Designing an antibody against a CXXX repeat peptide modification system protein

This site mixes chemistries. Its helices and strands carry acidic and basic side chains among aliphatic and aromatic ones, beside a loop rich in amides. A binder has to cover the greasy parts without burying polar groups that have no partner.

The target, from Eubacteriales, has this sequence: MMNHIKVGKVTVAEKNFMLPIYNRRASLEELILTVSEKVHPDLYGKINNDLASTRIEYDNWWQKMQQKYSWKVNQNGYWIMDFNTCEVMLNEECEQANV

The starting antibody Fv is: VH: QVQLVQSGGGVVQPRRSLRLSCAASGFTFSDYEMHWVRQAPGKGLEWVAVISDKIGLKYYADSVKGRFTVSRDNSKNTLYLQMNSLRAEDTSVYYCARGTGGGGGGGPPLSFFGTWGQGTLVTVSS VL: QPVLTQPPSASGSPGQRVTISCSGSSSDVGTNFINWYQQLPGTAPKLLIYSNNNRASGVPDRFSGSKSGTSASLAISGLQSEDEAVYYCAAPLLSISDATVFGGGTKLTVL

Co-folded model of the target and the binder:
């Protein structure tokens, strides 16, 4: 169902900027799953606020990369970056003609 | 092919509740954030709610916050909107829409609604 | 409040070219990434243009998008009667990545 197409690369500096944001988002996503809003509303609220801010930073980085590199986008897909190679792949659903 | 098929809706009295469903097929549902967008009769489009792909974080327009709850069941590829304390101004066609995918170690492309459900009319009348 | 402004209506004769504008603030609306939706009478909206100038799958090349600063335009050349619809621009909110702002819509009449 998914095709993987290399669309480009980012620089090591750009990857290094994103890596801590990615790690913080991933950690907060794991953490919030362990906290009940009903039992610990103050702690849940703090985690949720930090996660919301981190997701904005994460999305702003992708927006900045799109502006800089103008990679191909697909309406049925999304990008993935390999943090080891700095390569960016477009993962896309296969478009199928309606017959 | 990517599809969103909606169900639910109808005519309800104010302060009552209704649950809308949106069944997805043709894509990896759990990889995508899912949205609700509504359109009052003769009016434009209004974004209502989003639920994130994996962890189920939820955000709402101020007009529905506290009354509506978005949810998803990834095992059934289905998106839901629970609408409580309905008001006349909630009368609209409600659309589900597929948002940004991103999963894992990647990030989404910029958010746009590439696939829409057919719409479900909710009429709140006294 | 973030706002996307569109003219409420537009018109053209078959074969002509029409443009529909969309403008917003530069700081709180993601105007670098304008999307366009077509809503034919009685139907769900359909993605027409994404990320300013990319045509969605199946959209004829007589539809094109462009952007200058915080303003965007949808152009329809070779206007046909089936193009009669309401056209919405949309953009993400930069302060809330999951939220979207729609323009008020432009009703296109084919004369």
């Amino acid at each position: 169902m998914m095709n993987h197409i290399k669309v480009g690369k980012v620089t090591v500096a750009e990857k290094n900027f994103m890596l801590p944001i990615y790690n913080r988002r991933a950690s907060l996503e794991e953490l919030i799953l362990t906290v009940s809003e009903k039992v610990h509303p103050d702690l849940y609220g703090k985690i949720n606020n930090d996660l919301a801010s981190t997701r904005i930073e994460y999305d702003n980085w992708w927006q900045k990369m799109q502006q800089k590199y103008s990679w191909k986008v697909n309406q049925n897909g999304y990008w993935i970056m390999d943090f080891n190679t700095c390569e960016v792949m477009l993962n896309e659903e296969c478009e199928q003609a309606n017959v | 092919q990517v599809q969103l098929v909606q169900s639910g809706g109808g005519v309800v009295q104010p302060r009552r509740s209704l649950r809308l469903s949106c069944a997805a097929s043709g894509f990896t549902f759990s990889d995508y954030e899912m949205h609700w967008v509504r359109q009052a009769p003769g009016k434009g489009l209004e974004w209502v709610a989003v639920i994130s792909d994996k962890i189920g974080l939820k955000y709402y327009a101020d007009s529905v916050k506290g009354r509506f709850t978005v949810s998803r069941d990834n095992s059934k590829n289905t998106l839901y909107l629970q609408m409580n304390s309905l008001r006349a101004e909630d009368t609209s066609v409600y659309y589900c829409a597929r948002g940004t995918g991103g999963g894992g170690g990647g990030g989404p492309p910029l958010s746009f609604f590439g696939t829409w459900g057919q719409g479900t009319l909710v009429t709140v009348s006294s | 409040q973030p706002v996307l402004t569109q003219p409420p209506s537009a018109s053209g004769s078959p074969g002509q070219r029409v443009t529909i504008s969309c403008s917003g603030s530069s700081s709180d609306v993601g105007t670098n990434f304008i999307n366009w939706y077509q809503q034919l009478p009685g139907t769900a909206p359909k993605l027409l243009i994404y990320s300013n100038n990319n045509r969605a799958s199946g959209v004829p090349d007589r539809f094109s998008g462009s952007k200058s600063g915080t303003s965007a335009s949808l152009a329809i050349s070779g206007l046909q009667s089936e193009d009669e619809a309401v056209y919405y621009c949309a953009a993400p909110l930069l302060s809330i990545s999951d939220a979207t702002v729609f323009g008020g819509g432009t009703k296109l009449t084919v004369l």

Numbering runs sequentially along each chain. All structures and outcomes here are computed predictions, not laboratory measurements. Each variant is made from the current lead, initially the starting design, and its swaps carry forward only if it ranks higher.

Problem: Heavy-chain G102 grazes target Y78, and light-chain S51 has no steady contact. How should heavy-chain G102->D with light-chain S51->Y rank against the current lead?

Solution: Level with it, by prediction. The tyrosine packs on target V73, while the aspartate only brushes Y78 and I80. The pose shifts, costing the heavy-chain E33 salt bridge to target R55 and the heavy-chain G107 backbone bond to target W79, so gains and losses may cancel.

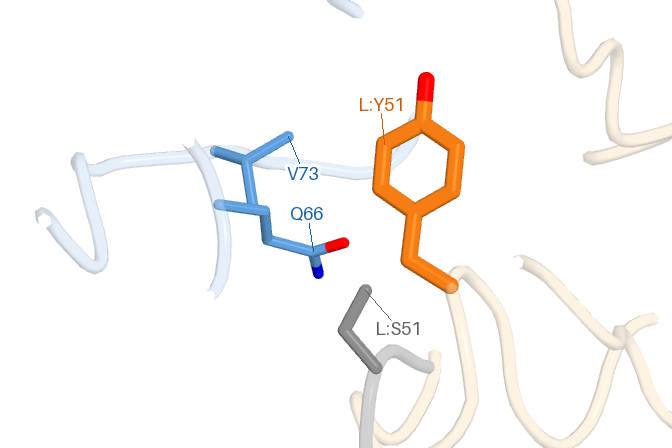
Light-chain S51->Y near target Q66 and V73, with the old side chain gray, the new one orange and target residues blue. In every panel, a dashed line is a polar contact in that particular model; the description keeps to bonds found in a majority of the models.

Problem: Heavy-chain D31 hydrogen-bonds to target Y78, which heavy-chain G102 grazes, and the heavy-chain G106 backbone bonds to target Y58. Light-chain Y50 lies across the target's V73–Q75 loop. What does heavy-chain D31->N/G102->N/G106->E with light-chain Y50->R do to predicted binding?

Solution: Decline. No reliable pose emerges, so the new contacts cannot be read. Losing an aromatic ring or a flexible glycine could be responsible.

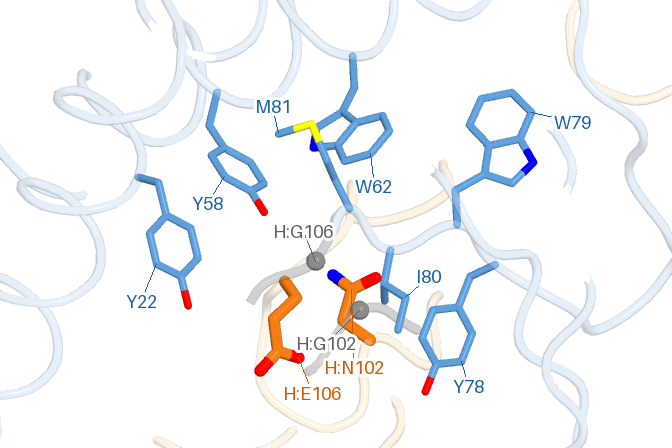
Heavy-chain G106->E/G102->N near target Y58, W62, Y78 and W79.

Problem: Heavy-chain S52 has no steady partner, and light-chain L94 skims target I56 and Q63. Claim: heavy-chain S52->V with light-chain L94->S is a better predicted binder than the current lead. Agree or disagree?

Solution: Disagree; it is about equal. The valine packs on target R55 and the serine makes no lasting contact. Both positions seem peripheral.

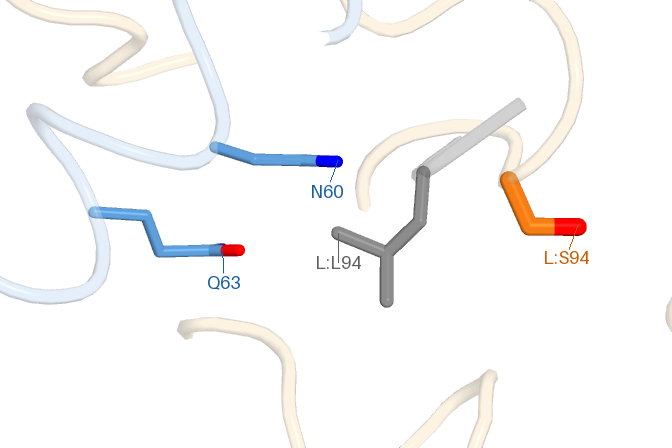
Light-chain L94->S near target N60 and Q63.

Problem: Heavy-chain Y59 lightly touches target N48 and A52, and heavy-chain G101 and G102 graze target Y78. Does heavy-chain Y59->F/G101->T/G102->D hurt predicted binding?

Solution: No, it is essentially unchanged. The phenylalanine packs on target A52, the threonine on Y78, and the aspartate pairs with R25. The loss of the heavy-chain E33 salt bridge and the heavy-chain Y32 bond to target N76 may offset these gains.

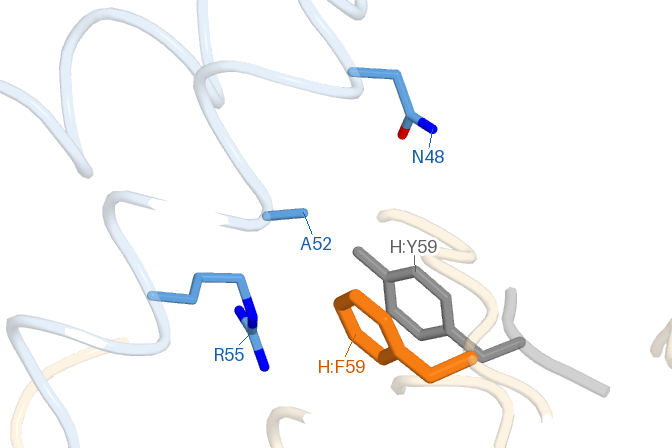
Heavy-chain Y59->F near target N48, A52 and R55.

Problem: Heavy-chain T28 and G101 brush target E93 and Y78, respectively. Heavy-chain Y32 and light-chain Y50 hydrogen-bond to the target backbone at N76 and V73. Where should heavy-chain T28->R/Y32->F/G101->R with light-chain Y50->F rank?

Solution: Alongside the current lead in predicted binding. Heavy-chain R101 packs on target Y78 and pairs with E93, while heavy-chain R28 and F32 find no steady partner. Light-chain F50 still covers target V73, N74 and Q75, suggesting that the ring matters more than the hydroxyl.

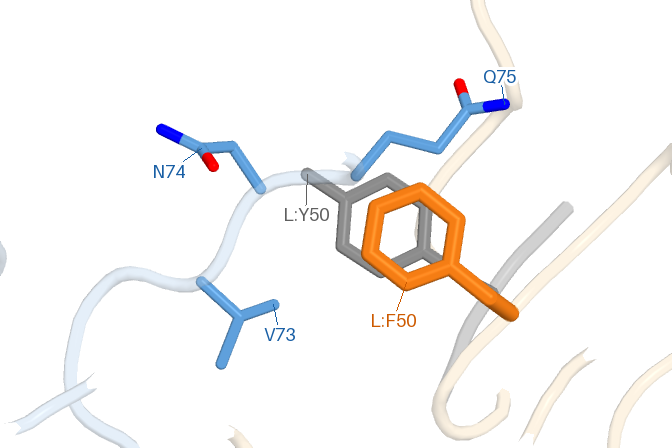
Light-chain Y50->F beside target V73, N74 and Q75.

Problem: Light-chain P92 has no steady contact, and light-chain S97 skims target R55, I56 and D59. Light-chain D98 forms a salt bridge with target R55 but sits near the like-charged D59. What verdict describes the predicted effect of light-chain P92->Q/S97->P/D98->G?

Solution: Improvement, and this variant becomes the current lead. The new proline packs on target A52, R55 and I56, the glutamine grazes D59 and Q63, and the glycine barely reaches R55. Nonpolar packing on the helix and relief of charge repulsion plausibly outweigh the lost salt bridge, though no swap is tested alone.

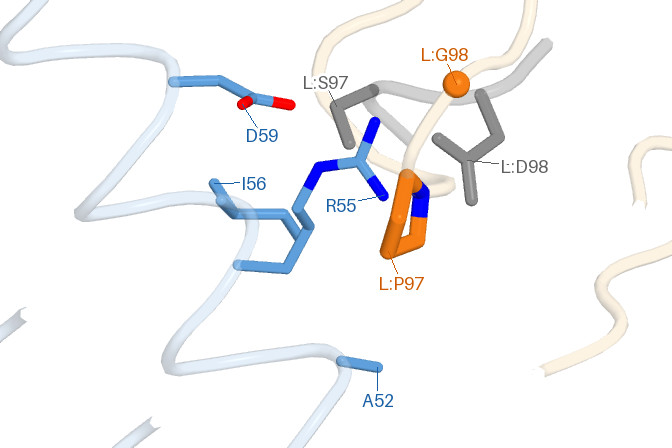
Light-chain S97->P/D98->G near target A52, R55, I56 and D59.

Problem: Heavy-chain I55 rests on target E29 and L33, while light-chain G30 has no steady contact. Claim: heavy-chain I55->L with light-chain G30->L outperforms the current lead. Agree or disagree?

Solution: Agree, it is predicted to bind better, and both swaps carry forward. Heavy-chain L55 keeps the same partners, and light-chain L30 finds none. Nearby, light-chain T31 now packs on target Q63, and light-chain N32 bonds to that residue through its backbone instead of its side chain. The loop may settle more favorably, but the contacts give no clear explanation.

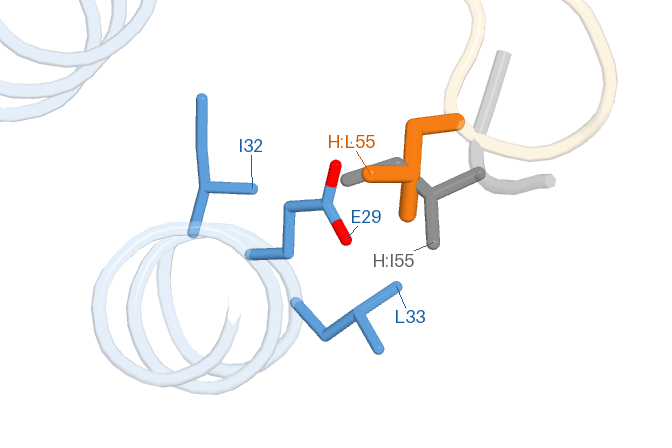
Heavy-chain I55->L beside target E29, I32 and L33.

Problem: In the current lead, heavy-chain Y32 hydrogen-bonds to target E93, heavy-chain P108 packs on target W62, and light-chain A56 grazes target Q75. Does heavy-chain Y32->F/P108->S with light-chain A56->T hurt binding?

Solution: Yes, by prediction it does. The phenylalanine cannot hydrogen-bond to target E93, the serine barely reaches W62, and the threonine only grazes Q75. An earlier variant tolerates heavy-chain Y32->F, so losing proline against tryptophan is a plausible cause, although the tyrosine's partner has since changed.

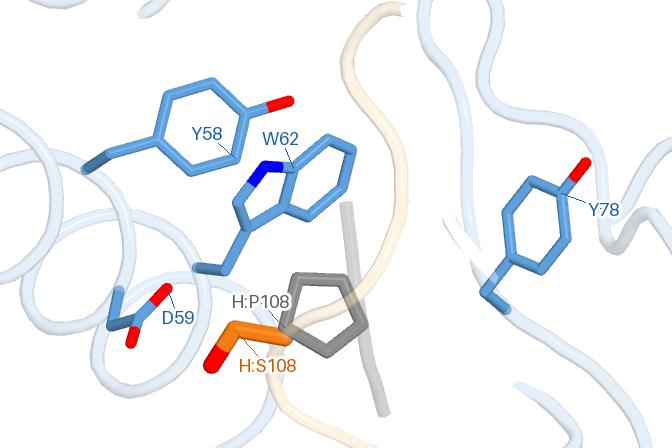
Heavy-chain P108->S near target Y58, D59, W62 and Y78.

Problem: Heavy-chain G103 and L110 brush target R25 and Q66, respectively, and heavy-chain F112 packs on target Q75. Light-chain P97 sits on target A52, R55 and I56. How should heavy-chain G103->N/L110->V/F112->V with light-chain P97->N rank?

Solution: Far below the current lead in predicted binding. Heavy-chain V110 packs on target V73, but heavy-chain N103 and V112 make no steady contact. Light-chain N97 hydrogen-bonds to target R55 while giving up A52 and I56, and heavy-chain Y59 loses target N48. An amide is probably a poor substitute for proline on this nonpolar patch.

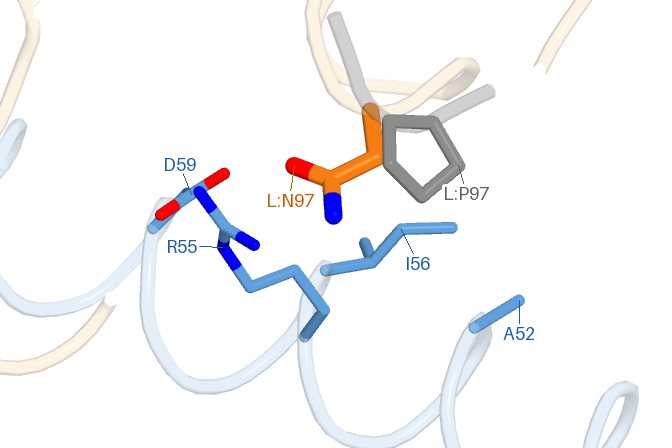
Light-chain P97->N near target A52, R55, I56 and D59.

Problem: The heavy-chain G106 backbone bonds to target Y58, and heavy-chain G114 grazes target Q75. Light-chain F33 packs on target Q63, Q66 and Q67, and light-chain Q92 bonds to target D59. What is predicted for heavy-chain G106->W/G114->H with light-chain F33->N/Q92->N?

Solution: Decline. The tryptophan packs on target R25, T54, R55 and Y58 and bonds to E29, and the histidine meets Q75. However, the heavy-chain G107 backbone bond to target W79 disappears, light-chain N33 holds only target Q66, and light-chain N92 loses its partner. The added bulk apparently fails to repay these losses.

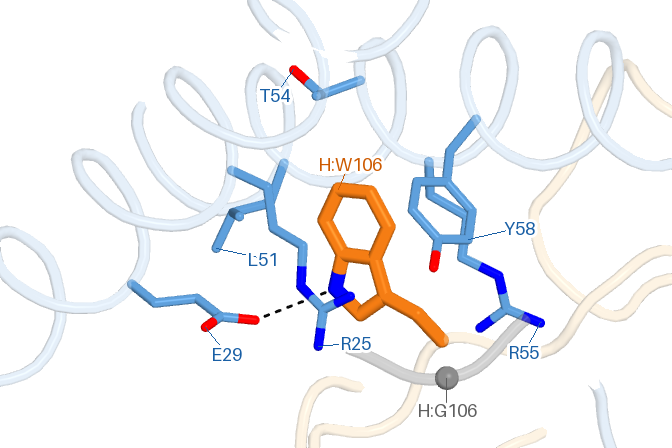
Heavy-chain G106->W near target R25, E29, R55 and Y58, with the old binder overlaid on the new pose.

Problem: Heavy-chain G26 and F27 have no steady contacts. Heavy-chain L57 packs on target L51, and heavy-chain Y59 covers target N48 and A52, hydrogen-bonding to N48. Claim: heavy-chain G26->T/F27->M/L57->T/Y59->N binds better than the current lead. Agree or disagree?

Solution: Disagree; it is predicted to bind far worse. Heavy-chain T26 bonds to target E93, but the other new residues have no steady partners. Small polar side chains at heavy-chain 57 and 59 probably leave the target helix uncovered.

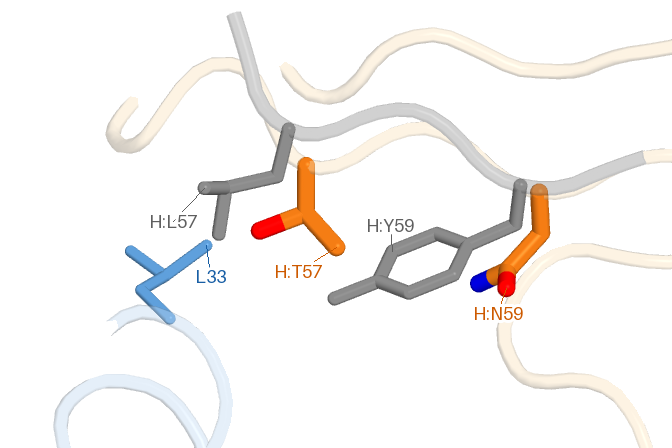
Heavy-chain L57->T/Y59->N with target L33, the old binder overlaid on the new pose.

Problem: Light-chain Y50 packs on target V73, N74 and Q75 and bonds to the Q75 backbone, while light-chain S95 skims target I56. Does light-chain Y50->S/S95->P weaken predicted binding?

Solution: Yes. The serine loses the target loop, the proline packs on target N49, and the pose shifts, drawing heavy-chain L57 off target L51. With phenylalanine tolerated at light-chain 50, and both the arginine and serine variants faring worse, an aromatic ring looks important there.

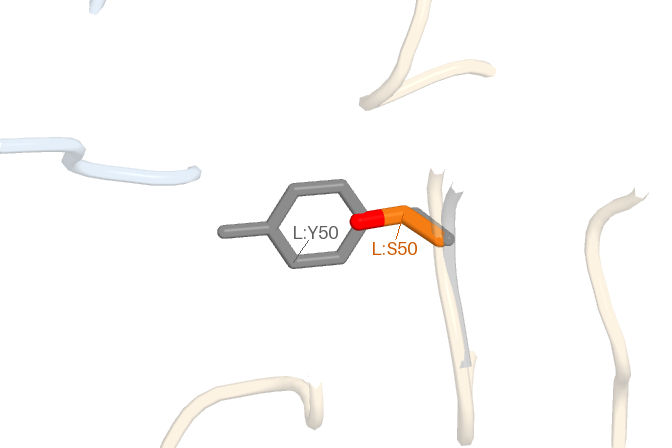
Light-chain Y50->S, with the old binder overlaid on the new pose and no target residue near enough to draw.

Problem: Heavy-chain L110 brushes target Q66, and heavy-chain F112 packs on target Q75. Light-chain L94 and I96 graze target I56, the former also N60 and Q63. Where should heavy-chain L110->P/F112->L with light-chain L94->N/I96->L rank?

Solution: Above the current lead in predicted binding, so it takes over. The proline packs on target V73 and W79. Heavy-chain L112 has no steady contact, and the light-chain replacements still only graze the target. Heavy-chain S111 gains a bond to the target Q75 backbone, and heavy-chain K58 and Y59 add bonds to target N48. Proline may both cover a nonpolar patch and stiffen CDR-H3, though the credit cannot be divided.

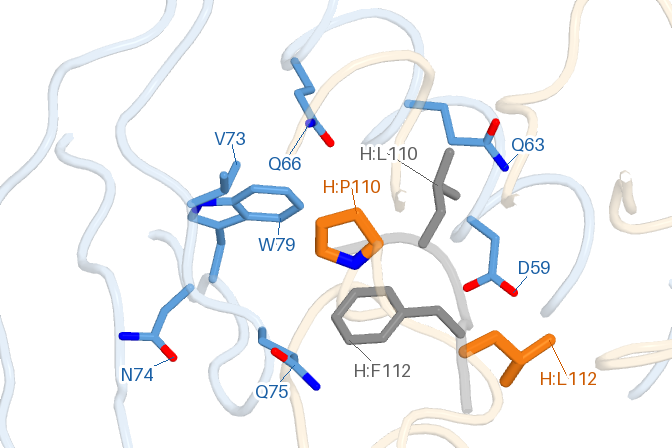
Heavy-chain L110->P/F112->L near target V73, Q75 and W79.

Problem: Heavy-chain Y59 packs on target N48 and A52, bonding to both the side chain and backbone of N48. Light-chain N54 rests on target V73. Which word sums up the predicted effect of heavy-chain Y59->R with light-chain N54->K?

Solution: Decline, and a large one. The lysine still packs on target V73. The arginine keeps a bond to target N48 but loses the packing, and heavy-chain L57 and K58 lose contacts too. Since a phenylalanine variant holds level and an asparagine variant falls sharply, the ring is probably what counts.

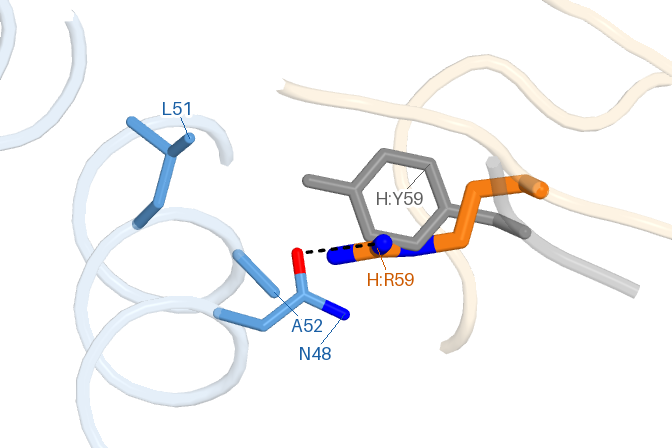
Heavy-chain Y59->R near target N48, L51 and A52.

Problem: Heavy-chain E33 pairs with target R55, and the backbones of heavy-chain G103 and G107 bond to target R25 and W79. Light-chain N94 grazes target I56 and N60. Claim: heavy-chain E33->Y/G103->D/G107->S with light-chain N94->L improves on the current lead. Agree or disagree?

Solution: Disagree; predicted binding is worse. The tyrosine hydrogen-bonds to target R55, the aspartate pairs with R25, and the leucine skims I56. The serine loses the backbone bond to target W79, while heavy-chain P108 and P110 slip off target W62 and V73. The loop may need glycine to seat properly.

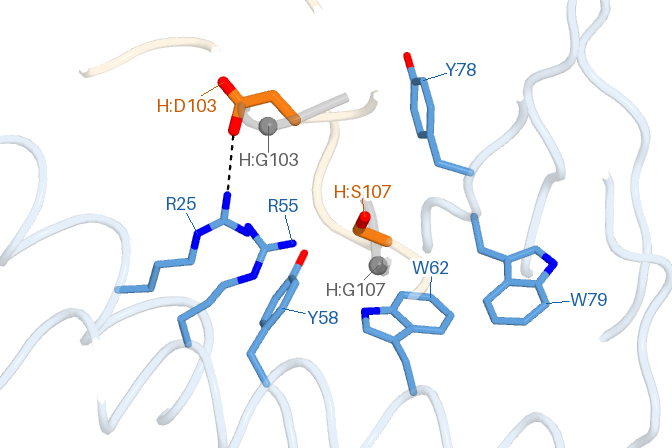
Heavy-chain G107->S/G103->D near target R25, Y58, W62 and W79.

Problem: Heavy-chain G101 and G102 graze target Y78, heavy-chain G107 bonds to the target W79 backbone, and heavy-chain G114 brushes target Q75. Does heavy-chain G101->F/G102->R/G107->R/G114->K hurt predicted binding?

Solution: Yes. Heavy-chain F101 packs on target Y78 and E93, and heavy-chain K114 bonds to target N76. Heavy-chain R107 keeps the backbone bond and packs on target Y58, D59, W62 and W79. Heavy-chain R102 pairs with target D59 but approaches the positive R55. The pose shifts and bonds to target N48 break, suggesting that bulk and repulsion displace the binder.

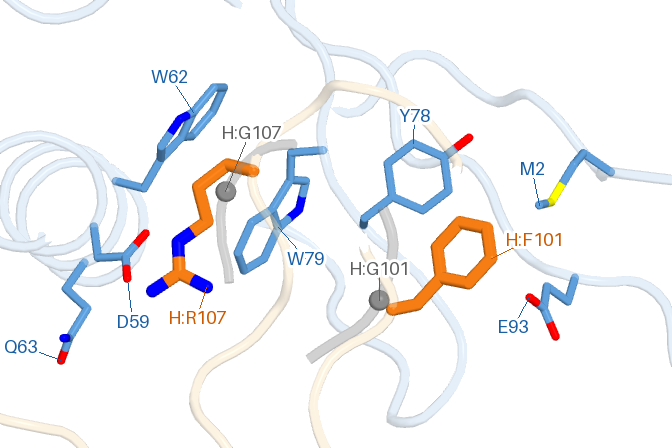
Heavy-chain G107->R/G101->F near target D59, W62, Y78, W79 and E93.

Problem: Heavy-chain T100 and P109 barely reach target R55 and G77, respectively. How should heavy-chain T100->P/P109->L rank?

Solution: Level with the current lead, by prediction. The new proline has no steady contact. The leucine packs on target V73 and W79, but heavy-chain P110 loses target V73 and heavy-chain S111 loses target Q75. One neighbor seems simply to take over from another.

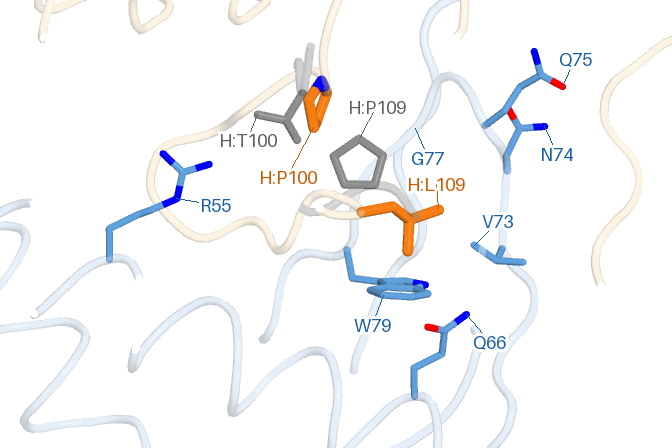
Heavy-chain P109->L/T100->P near target R55, V73, Q75 and W79.

Problem: Light-chain L93 and L96 both skim target I56. What is the predicted consequence of light-chain L93->Y/L96->F?

Solution: Decline, by a wide margin. Neither ring finds a steady partner, and backbone bonds to target N48, Y58 and Q67 disappear. The rings may distort CDR-L3, but the small local contacts do not explain so large a drop.

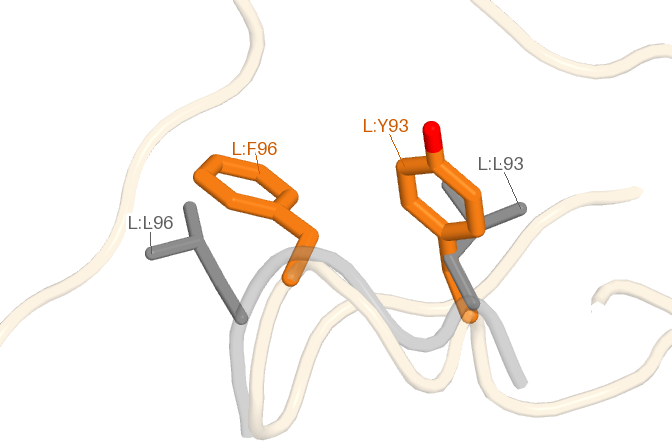
Light-chain L96->F/L93->Y, with the old binder overlaid on the new pose and no target residue near enough to draw.

The best design carries heavy-chain I55->L/L110->P/F112->L and light-chain G30->L/P92->Q/L94->N/I96->L/S97->P/D98->G. It is predicted to bind far better than the start, with a confidently modelled interface.

Its sequence is: VH: QVQLVQSGGGVVQPRRSLRLSCAASGFTFSDYEMHWVRQAPGKGLEWVAVISDKLGLKYYADSVKGRFTVSRDNSKNTLYLQMNSLRAEDTSVYYCARGTGGGGGGGPPPSLFGTWGQGTLVTVSS VL: QPVLTQPPSASGSPGQRVTISCSGSSSDVLTNFINWYQQLPGTAPKLLIYSNNNRASGVPDRFSGSKSGTSASLAISGLQSEDEAVYYCAAQLNSLPGATVFGGGTKLTVL

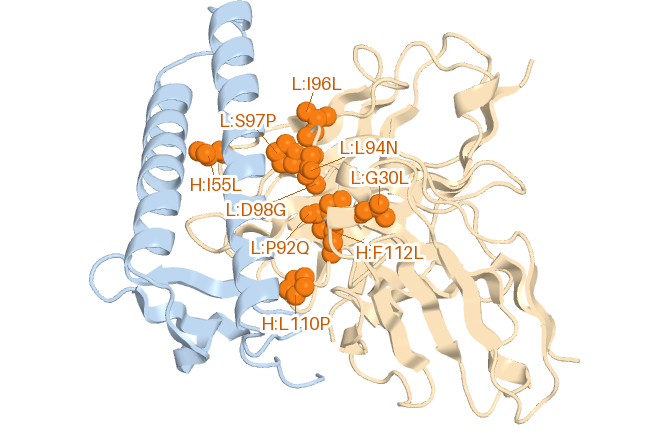
The whole final complex, with the target pale blue, the binder pale orange and side chains that differ from the start as orange spheres.

The predictions favor aromatic rings at heavy-chain 59, against target N48 and A52, and at light-chain 50, across target V73–Q75. Light-chain F33 similarly covers target Q63, Q66 and Q67. Compact nonpolar side chains suit the other patches: heavy-chain L55 and L57 on target L33, I32 and L51, light-chain P97 on target A52 and R55, and heavy-chain P108 and P110 on target W62, V73 and W79.

They also favor glycines at heavy-chain 103 and 105–107, whose backbone bonds to target R25, Y58 and W79. Heavy-chain Y32, E33 and R98 supply polar partners for target E93, R55 and N76, but added salt bridges bring no clear gain. Since swaps come in groups, these preferences remain inferences. The predictions argue against polar replacements for the packing residues, side chains on those glycines, rings at light-chain 93 and 96, and charges placed beside their like in the target's R55/D59 pair.